# Designing a nanobody against a DUF6572 domain-containing protein

The target was a DUF6572 domain-containing protein from Xanthomonadaceae.

Target sequence: MSEFDLDNKHPIPDLGVIDVNSVKKDAGAELHIVIATPLQADERSLERLIRKIEAYLGYIQSDEYSRQCGTPSASTTRIVVDIHPESDRMAFELLSRSRDWVTDNGATLVVAPLDLTPLQ

Starting nanobody, numbered sequentially along the chain: QVQLVESGGGLVQAGGSLRLSCAASGYTGSIFSQGWYRQAPGKERELVAGIFKPPDFTYYADSVKGRFTISRDNAKNTVYLQMNSLKPEDTAVYYCAARDAQSDGDRYWGQGTQVTVSS

Computed backbone of the complex, before any changes:
Amino acid sequence: MSEFDLDNKHPIPDLGVIDVNSVKKDAGAELHIVIATPLQADERSLERLIRKIEAYLGYIQSDEYSRQCGTPSASTTRIVVDIHPESDRMAFELLSRSRDWVTDNGATLVVAPLDLTPLQ
Amino acid sequence: QVQLVESGGGLVQAGGSLRLSCAASGYTGSIFSQGWYRQAPGKERELVAGIFKPPDFTYYADSVKGRFTISRDNAKNTVYLQMNSLKPEDTAVYYCAARDAQSDGDRYWGQGTQVTVSS
């Protein structure tokens, strides 16, 4: 695994995996990107986010995905980015700008800031 | 073989403007990112502005935000850097860079164009 693909100390530590895969037969799929620590706006971090999304789109277009879920479509496949709310606003802007790209490739991009409110 | 050719550099008074162009030729694949870098004497090369595609997102160094604008003409494979409100600290050799769509592809560099801002 290349040093770019894996960086356990980065908020996006592994470009080679689907972080959470919630596939429901005939009900679509939710594929989660989990960013549990604040993502900064340096070039490497923005590139890792783009590549993570690209890897998910590649999986969605794979034979393996088709066998599990049938024909993918933007209405049945969601990429959910569970992102730390203290991440740089440029990361949120990049995600906003990525919506059309994701739709053009057969999924819907959903941005879901993590709720860090303590429970009692 | 990909070639990047910068143009538009020169000598300008502080507060002035320049427009840099970077034409790409010999390119047969997609471009993942294109951008401008600069290097002042005795300093390391630094990112000035970039465009990622996909998702067609622009990015600027803090020192140039609000003064510089990057844009791309996809039909001509040309990237522009509009530099306004120039300061002496913007003096540097400006390099165009491009990276192909492969995740591990090498970055291609132009020869550089000198920008000198006099006080």
């Amino acid at each position: 695994m290349s040093e770019f693909d894996l960086d356990n100390k980065h908020p996006i530590p592994d470009l080679g995996v689907i972080d959470v895969n919630s596939v429901k037969k005939d009900a679509g799929a939710e594929l989660h990107i989990v960013i549990a620590t604040p993502l900064q706006a340096d070039e490497r971090s923005l590139e890792r986010l783009i590549r993570k999304i690209e890897a998910y789109l590649g999986y969605i277009q794979s034979d393996e995905y088709s066998r599990q879920c049938g024909t993918p479509s933007a209405s049945t496949t969601r990429i959910v980015v569970d992102i730390h709310p203290e991440s740089d606003r440029m990361a949120f802007e990049l995600l906003s700008r990525s919506r059309d790209w994701v739709t053009d490739n057969g999924a819907t991009l959903v941005v879901a800031p993590l709720d860090l409110t303590p429970l009692q | 073989q990909v070639q990047l050719v910068e143009s538009g550099g020169g000598l300008v008074q502080a507060g002035g403007s320049l427009r840099l162009s970077c034409a790409a030729s010999g390119y047969t694949g997609s471009i993942f990112s294109q951008g401008w870098y600069r290097q002042a004497p005795g300093k390391e090369r630094e990112l000035v502005a970039g465009i990622f595609k996909p998702p067609d997102f622009t990015y600027y160094a803090d020192s140039v935000k609000g003064r510089f604008t990057i844009s791309r003409d996809n039909a001509k494979n040309t990237v522009y850097l509009q530099m306004n409100s120039l300061k002496p600290e913007d003096t540097a050799v400006y390099y165009c860079a491009a990276r192909d769509a492969q995740s591990d592809g090498d970055r291609y560099w132009g020869q550089g164009t000198q920008v000198t801002v006099s006080s």

All structures and binding outcomes here are in silico predictions from a model's assessment of the interface, not measurements.

## 1. Position 101

We began by mutating the binder's alanine 101 to arginine. This CDR3 alanine had no steady contact with the target.

The modelled interaction got stronger, and the candidate became the parent for the next mutation. Arg101 formed a salt bridge with target Glu54, so its long, positive side chain probably reached a charge that alanine could not.

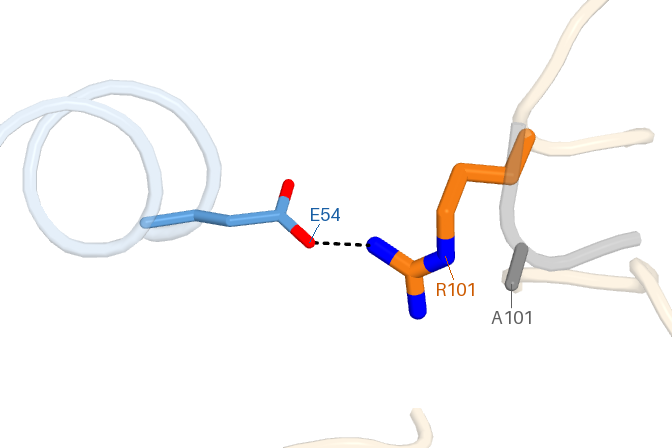
Alanine 101 to arginine near target Glu54, with the old side chain gray, the new one orange and target residues blue. Here and below, any dashes link polar atoms that lie close in one sampled model; only those that persist from model to model count as bonds in the text.

## 2. Position 52

Next came phenylalanine 52 to methionine, in CDR2. The ring had rested against target Leu46, Glu47 and Ile50.

This was predicted to weaken binding, so we kept the parent. No reliable bound structure emerged, but a flexible chain may cover that largely hydrophobic patch less well than a flat ring.

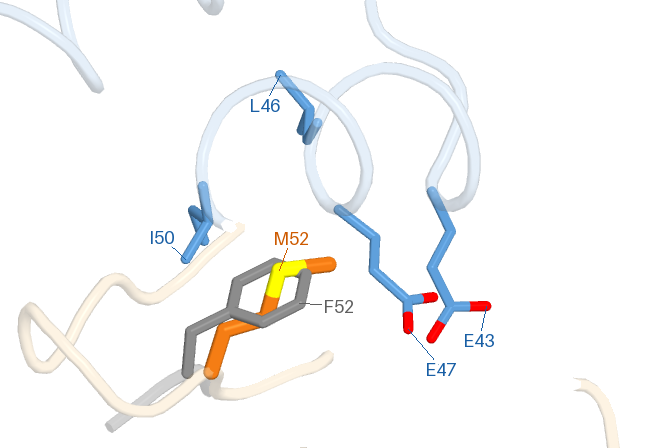
Phenylalanine 52 to methionine, with target Glu43, Leu46, Glu47 and Ile50.

## 3. Position 99

In CDR3, we changed arginine 99 to glycine. The arginine had lain against target Glu47 in a salt bridge.

Predicted binding was essentially unchanged, and the parent stayed. Gly99 made no lasting contact, and binder Phe32 left target Ile50. However, binder Arg107 now paired with Glu47, which may have compensated.

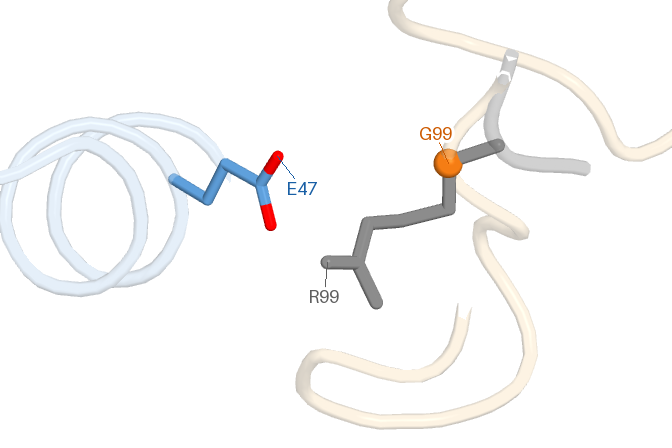
Arginine 99 to glycine, with target Glu47.

## 4. Positions 99 and 104

This candidate combined arginine 99 to lysine with aspartate 104 to glycine. In the parent, Arg99 paired with target Glu47, while Asp104 only grazed target Ser2.

The pair was predicted to stabilize the complex and was carried forward. Lys99 preserved the salt bridge, and Gly104 had no steady partner. Removing an acid near an acidic surface may have helped, though neither mutation was tested alone.

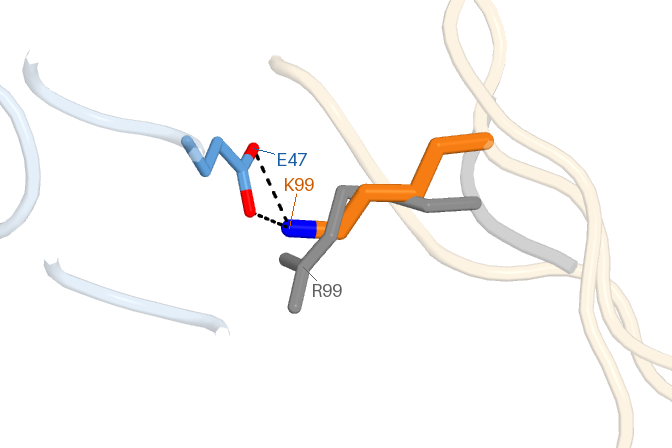
Arginine 99 to lysine, with target Glu47.

## 5. Positions 32 and 33

In CDR1, we tried phenylalanine 32 to leucine with serine 33 to lysine. Phe32 had covered target Glu47, Ile50 and Arg51, whereas Ser33 had no regular contact.

The modelled interaction held about level, so we adopted neither. Leu32 kept only Glu47, while Lys33 formed salt bridges with target Glu43 and Glu47. The new charge pairing perhaps offset the lost packing.

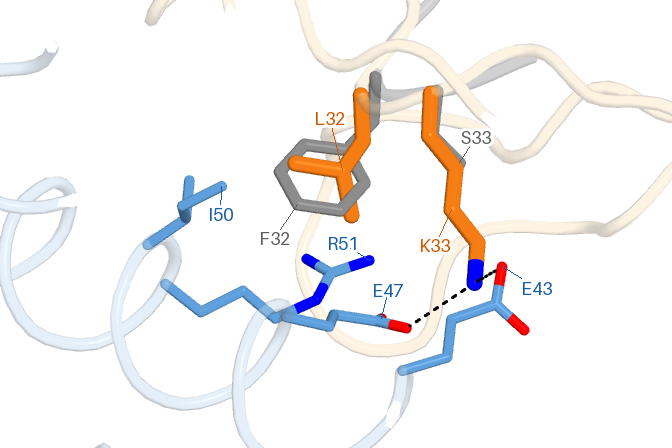
Phenylalanine 32 to leucine and serine 33 to lysine, with target Glu43, Glu47, Ile50 and Arg51.

## 6. Positions 59 and 100

Then came tyrosine 59 to leucine and aspartate 100 to glutamate. Tyr59, in CDR2, had hydrogen-bonded to target Glu43 and leaned on it and Leu46. Asp100 had just brushed target Arg51.

Predicted binding hardly moved, and the parent remained. Leu59 retained only Leu46, which binder Phe52 no longer touched, and Glu100 stayed marginal. The tyrosine's hydrogen bond seemed dispensable in this combination.

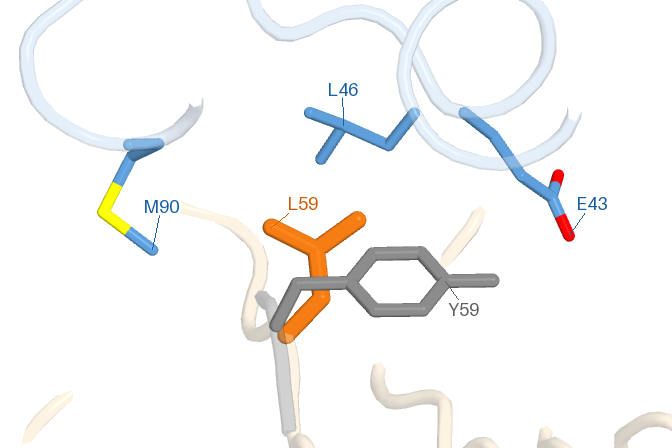
Tyrosine 59 to leucine, with target Glu43, Leu46 and Met90.

## 7. Positions 55 and 59

Here we paired proline 55 to phenylalanine with tyrosine 59 to lysine. Pro55, in CDR2, had nestled among target Ile50, Leu94, Ser98 and Trp101, with Tyr59 against Glu43 and Leu46.

These mutations were predicted to destabilize the complex, and we dropped them. Phe55 traded Ile50 for target Arg97, and Lys59 hydrogen-bonded to the backbone of target Ala41. Binder Phe52 slid from Leu46 and Glu47 to Glu43, suggesting that one or both mutations had displaced the loop.

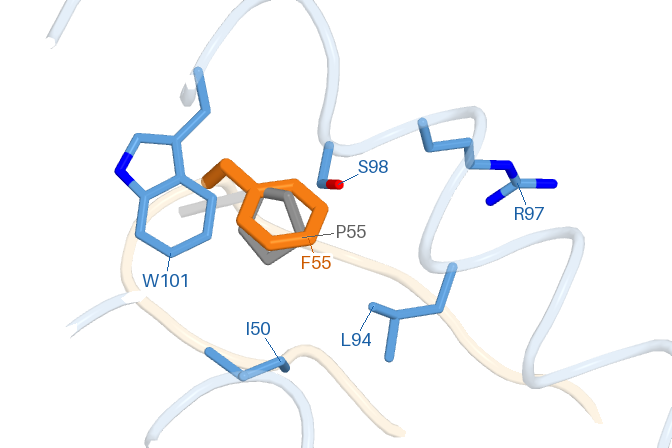
Proline 55 to phenylalanine, with target Ile50, Leu94, Arg97, Ser98 and Trp101.

## 8. Positions 52 and 100

We next made phenylalanine 52 to leucine and aspartate 100 to proline. Phe52 had sat on target Leu46, Glu47 and Ile50, with Asp100 at the fringe of Arg51.

The modelled interaction got much weaker, and the parent stood. The model could not place the binder with confidence. Losing the ring, constraining CDR3 with proline, or both could have been responsible.

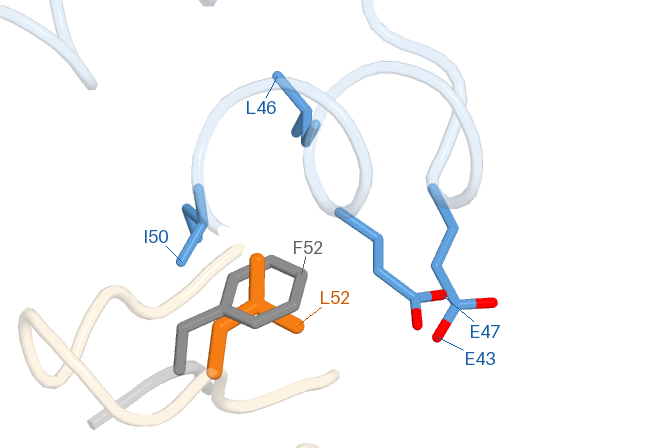
Phenylalanine 52 to leucine, with target Glu43, Leu46, Glu47 and Ile50.

## 9. Position 104

Back in CDR3, we mutated glycine 104 to arginine. The glycine had no stable hold on the target.

This was predicted to strengthen binding, giving us a new parent. Arg104 lay against target Phe4 and Arg51 and formed a salt bridge with Asp5. The backbone of binder Ser103 also hydrogen-bonded to Arg51. These gains apparently outweighed the repulsion between neighbouring arginines.

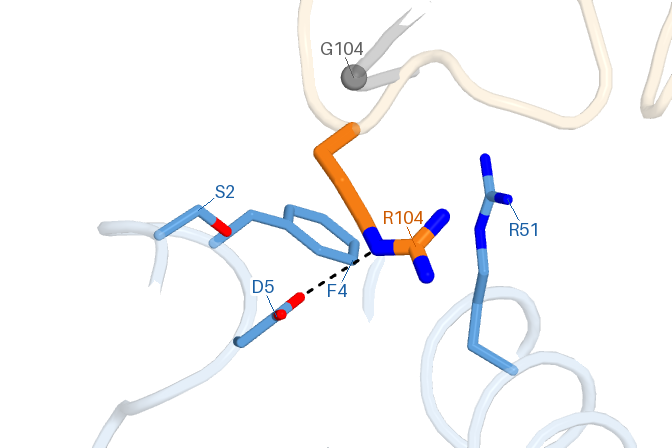
Glycine 104 to arginine, with target Ser2, Phe4, Asp5 and Arg51.

## 10. Positions 54 and 56

In CDR2, we combined proline 54 to alanine with aspartate 56 to leucine. Pro54 had pressed on target Trp101, and Asp56 had skimmed Arg97.

The modelled interaction strengthened, and both mutations went forward. Yet Ala54 only grazed target Ile50 and Trp101, and Leu56 remained at the edge of Arg97. The contacts did not explain the gain.

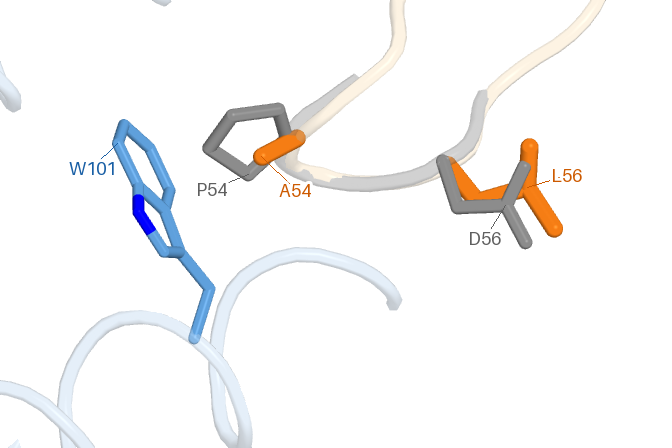
Proline 54 to alanine and aspartate 56 to leucine, with target Trp101.

## 11. Position 52

We repeated phenylalanine 52 to methionine in this newer parent, where the ring still met target Leu46, Glu47 and Ile50.

It was predicted to weaken binding sharply and was discarded. Met52 reached Leu46 and Ile50 but not Glu47, and binder Phe32 and Arg104 both lost their packing against target Arg51. The ring probably helped seat the other loops too.

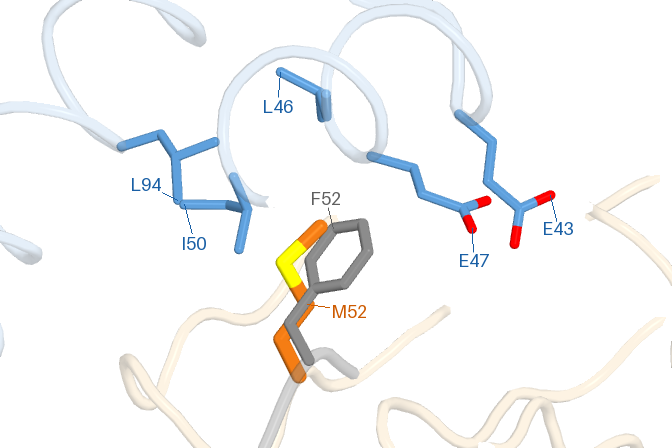
Phenylalanine 52 to methionine, with target Glu43, Leu46, Glu47, Ile50 and Leu94.

## 12. Positions 57 and 58

This candidate carried phenylalanine 57 to leucine and threonine 58 to valine, both in CDR2. Phe57 had spanned target Met90, Glu93, Leu94 and Arg97, while Thr58 had only brushed Met90.

The pair was predicted to destabilize the complex greatly, so we kept the parent. Leu57 held just Met90 and Leu94, and Val58 stayed peripheral. Although binder Pro55 picked up Leu94 and Arg97, the reduced coverage at 57 was the likelier cause.

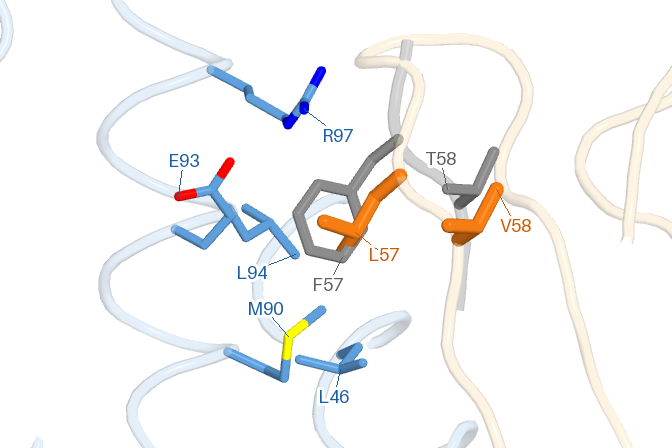
Phenylalanine 57 to leucine and threonine 58 to valine, with target Leu46, Met90, Glu93, Leu94 and Arg97.

## 13. Positions 53 and 99

We then tried lysine 53 to valine with lysine 99 to glutamine. Lys53, in CDR2, had no steady partner, and Lys99 had its salt bridge to target Glu47.

The modelled interaction got stronger, making this the parent. Val53 also lacked steady contact, but Gln99 and the backbone of binder Gly105 both hydrogen-bonded to Glu47. Framework Tyr37 settled against target Glu43. Hydrogen bonds seemed able to replace the charge pair, although either mutation could have supplied the gain.

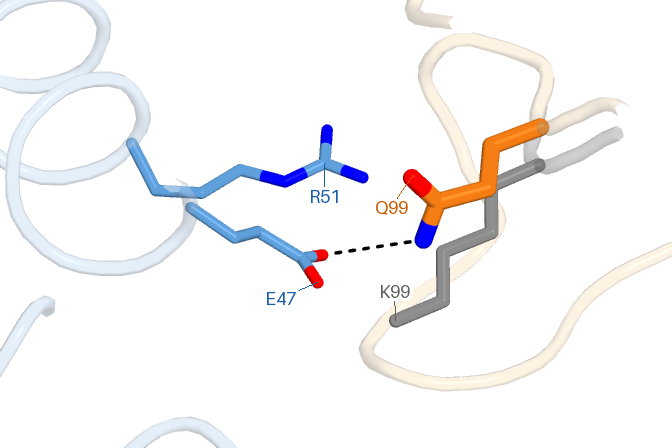
Lysine 99 to glutamine, with target Glu47 and Arg51.

## 14. Position 105

Next was glycine 105 to isoleucine, at the CDR3 residue whose backbone bonded to target Glu47.

Binding was predicted to weaken, and we retained glycine. Ile105 made no steady contact, binder Arg107 paired with Glu47, and binder Ala54 lost its packing on target Trp101. A branched side chain may have disfavored the backbone shape needed for the hydrogen bond.

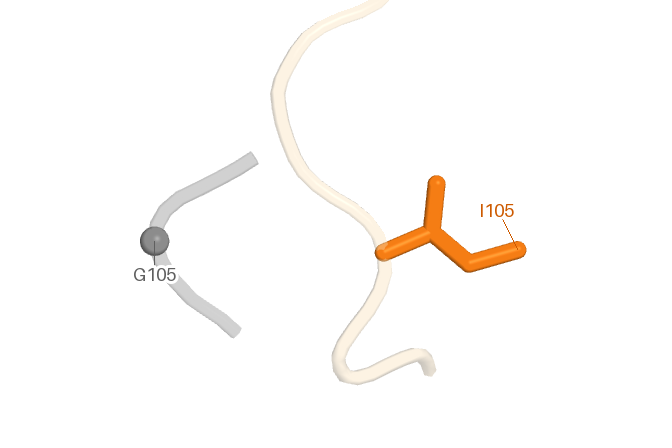
Glycine 105 to isoleucine, with the old binder laid onto the new pose and no target residue close enough to draw.

## 15. Position 105

From the same parent, with its backbone bond to target Glu47, we tried glycine 105 to asparagine.

The modelled interaction again got weaker, so the parent stayed. Asn105 touched target Phe4 and binder Tyr59 regained target Leu46, but the backbone bond vanished. Arg107 and Ala54 responded as before. Polar and hydrophobic replacements had both lost that bond, pointing to glycine's small size or flexibility.

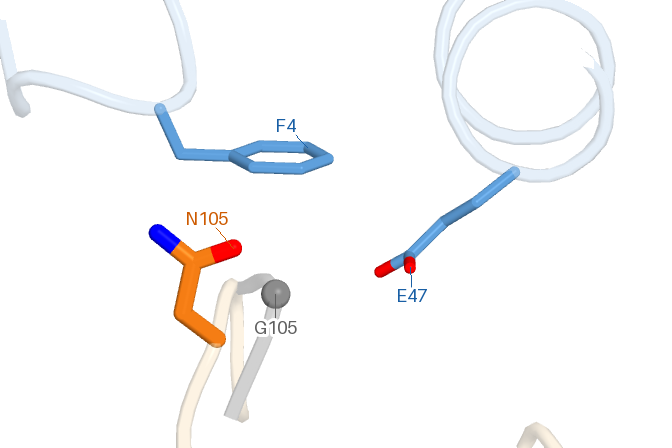
Glycine 105 to asparagine, with target Phe4 and Glu47.

## 16. Positions 32 and 57

We combined phenylalanine 32 to leucine with phenylalanine 57 to serine. The first ring had covered target Glu47, Ile50 and Arg51, and the second Met90, Glu93, Leu94 and Arg97.

This was predicted to destabilize the complex severely and was set aside. No dependable binding arrangement was found. Since Leu32 had been tolerated alongside Lys33, suspicion fell more on Ser57, without proof.

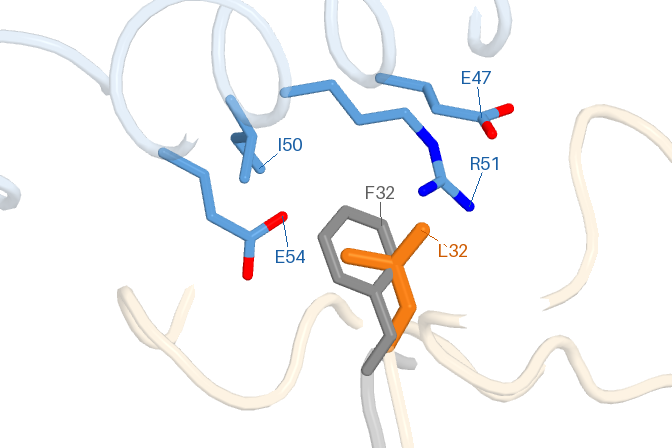
Phenylalanine 32 to leucine, with target Glu47, Ile50, Arg51 and Glu54.

## 17. Position 56

In CDR2, we changed leucine 56 to tyrosine. The leucine had only skimmed target Arg97.

Predicted binding stayed about the same, as did our parent. Tyr56 was equally peripheral, which probably explained the tolerance. Binder Ala54 again lost its packing on target Trp101, suggesting that this contact mattered little.

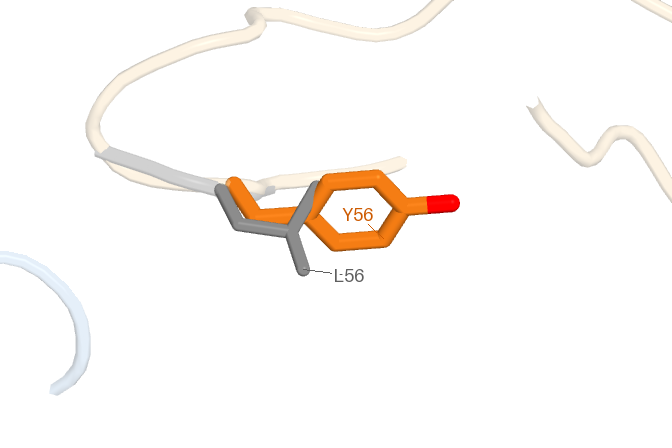
Leucine 56 to tyrosine, with no target residue close enough to draw.

## 18. Position 32

In CDR1, we mutated phenylalanine 32 to glutamate, replacing the ring that lay over target Glu47, Ile50 and Arg51.

The modelled interaction became far weaker, and we rejected the mutation. Glu32 formed a salt bridge with Arg51 but sat near the like charges of target Glu47 and Glu54. Binder Tyr37, Arg101 and Arg104 also lost contacts. Repulsion and lost packing probably overwhelmed the new bridge.

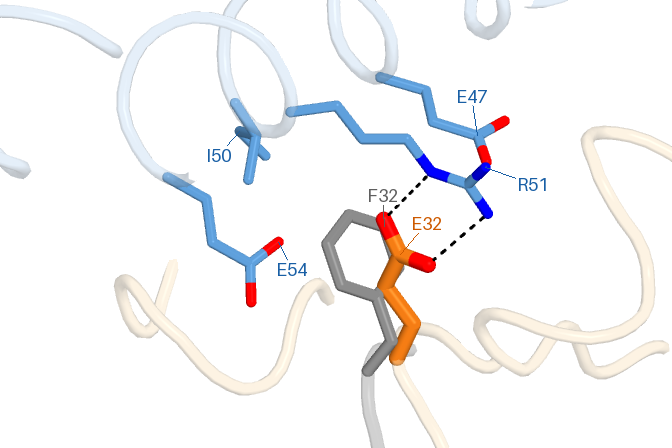
Phenylalanine 32 to glutamate, with target Glu47, Ile50, Arg51 and Glu54.

## What this target wants from a binder

Candidate 13 was the best overall, with a confidently modelled interface and far stronger predicted binding than the start. It carried Val53, Ala54, Leu56, Gln99, Arg101 and Arg104.

Final sequence: QVQLVESGGGLVQAGGSLRLSCAASGYTGSIFSQGWYRQAPGKERELVAGIFVAPLFTYYADSVKGRFTISRDNAKNTVYLQMNSLKPEDTAVYYCAAQDRQSRGDRYWGQGTQVTVSS

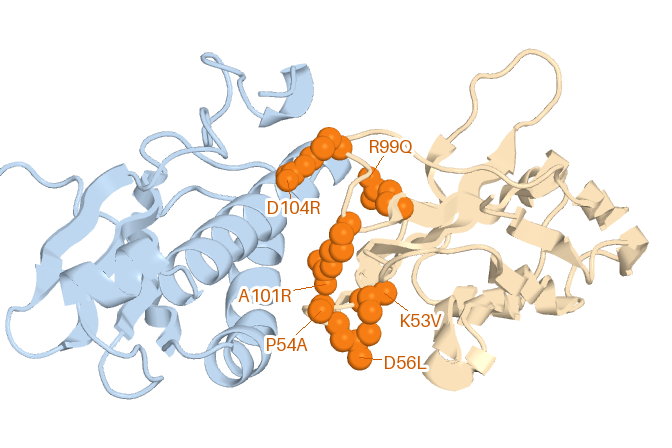
The final complex, with the target pale blue, the binder pale orange and side chains that differ from the start as orange spheres.

The predictions favored aromatic rings on the target's helices: binder Phe52 over Leu46 and Ile50, Phe57 over Met90 and Leu94, and Phe32 over Glu47, Ile50 and Arg51. The evidence was cleanest for Phe52. Compact Pro55 also appeared well suited to the surface between target Ile50 and Trp101.

In CDR3, they favored arginines at 101 and 104, reaching target Glu54 and Asp5. Target Glu47 was well served by hydrogen bonds from binder Gln99 and the Gly105 backbone, while binder Tyr37, Tyr59 and Arg107 met target Glu43. Binder positions 56 and 99 allowed some variety.

The changes to avoid, by these predictions, were replacing the rings at 52 or 57, adding a side chain at 105, and putting an acid at 32 among the target's glutamates.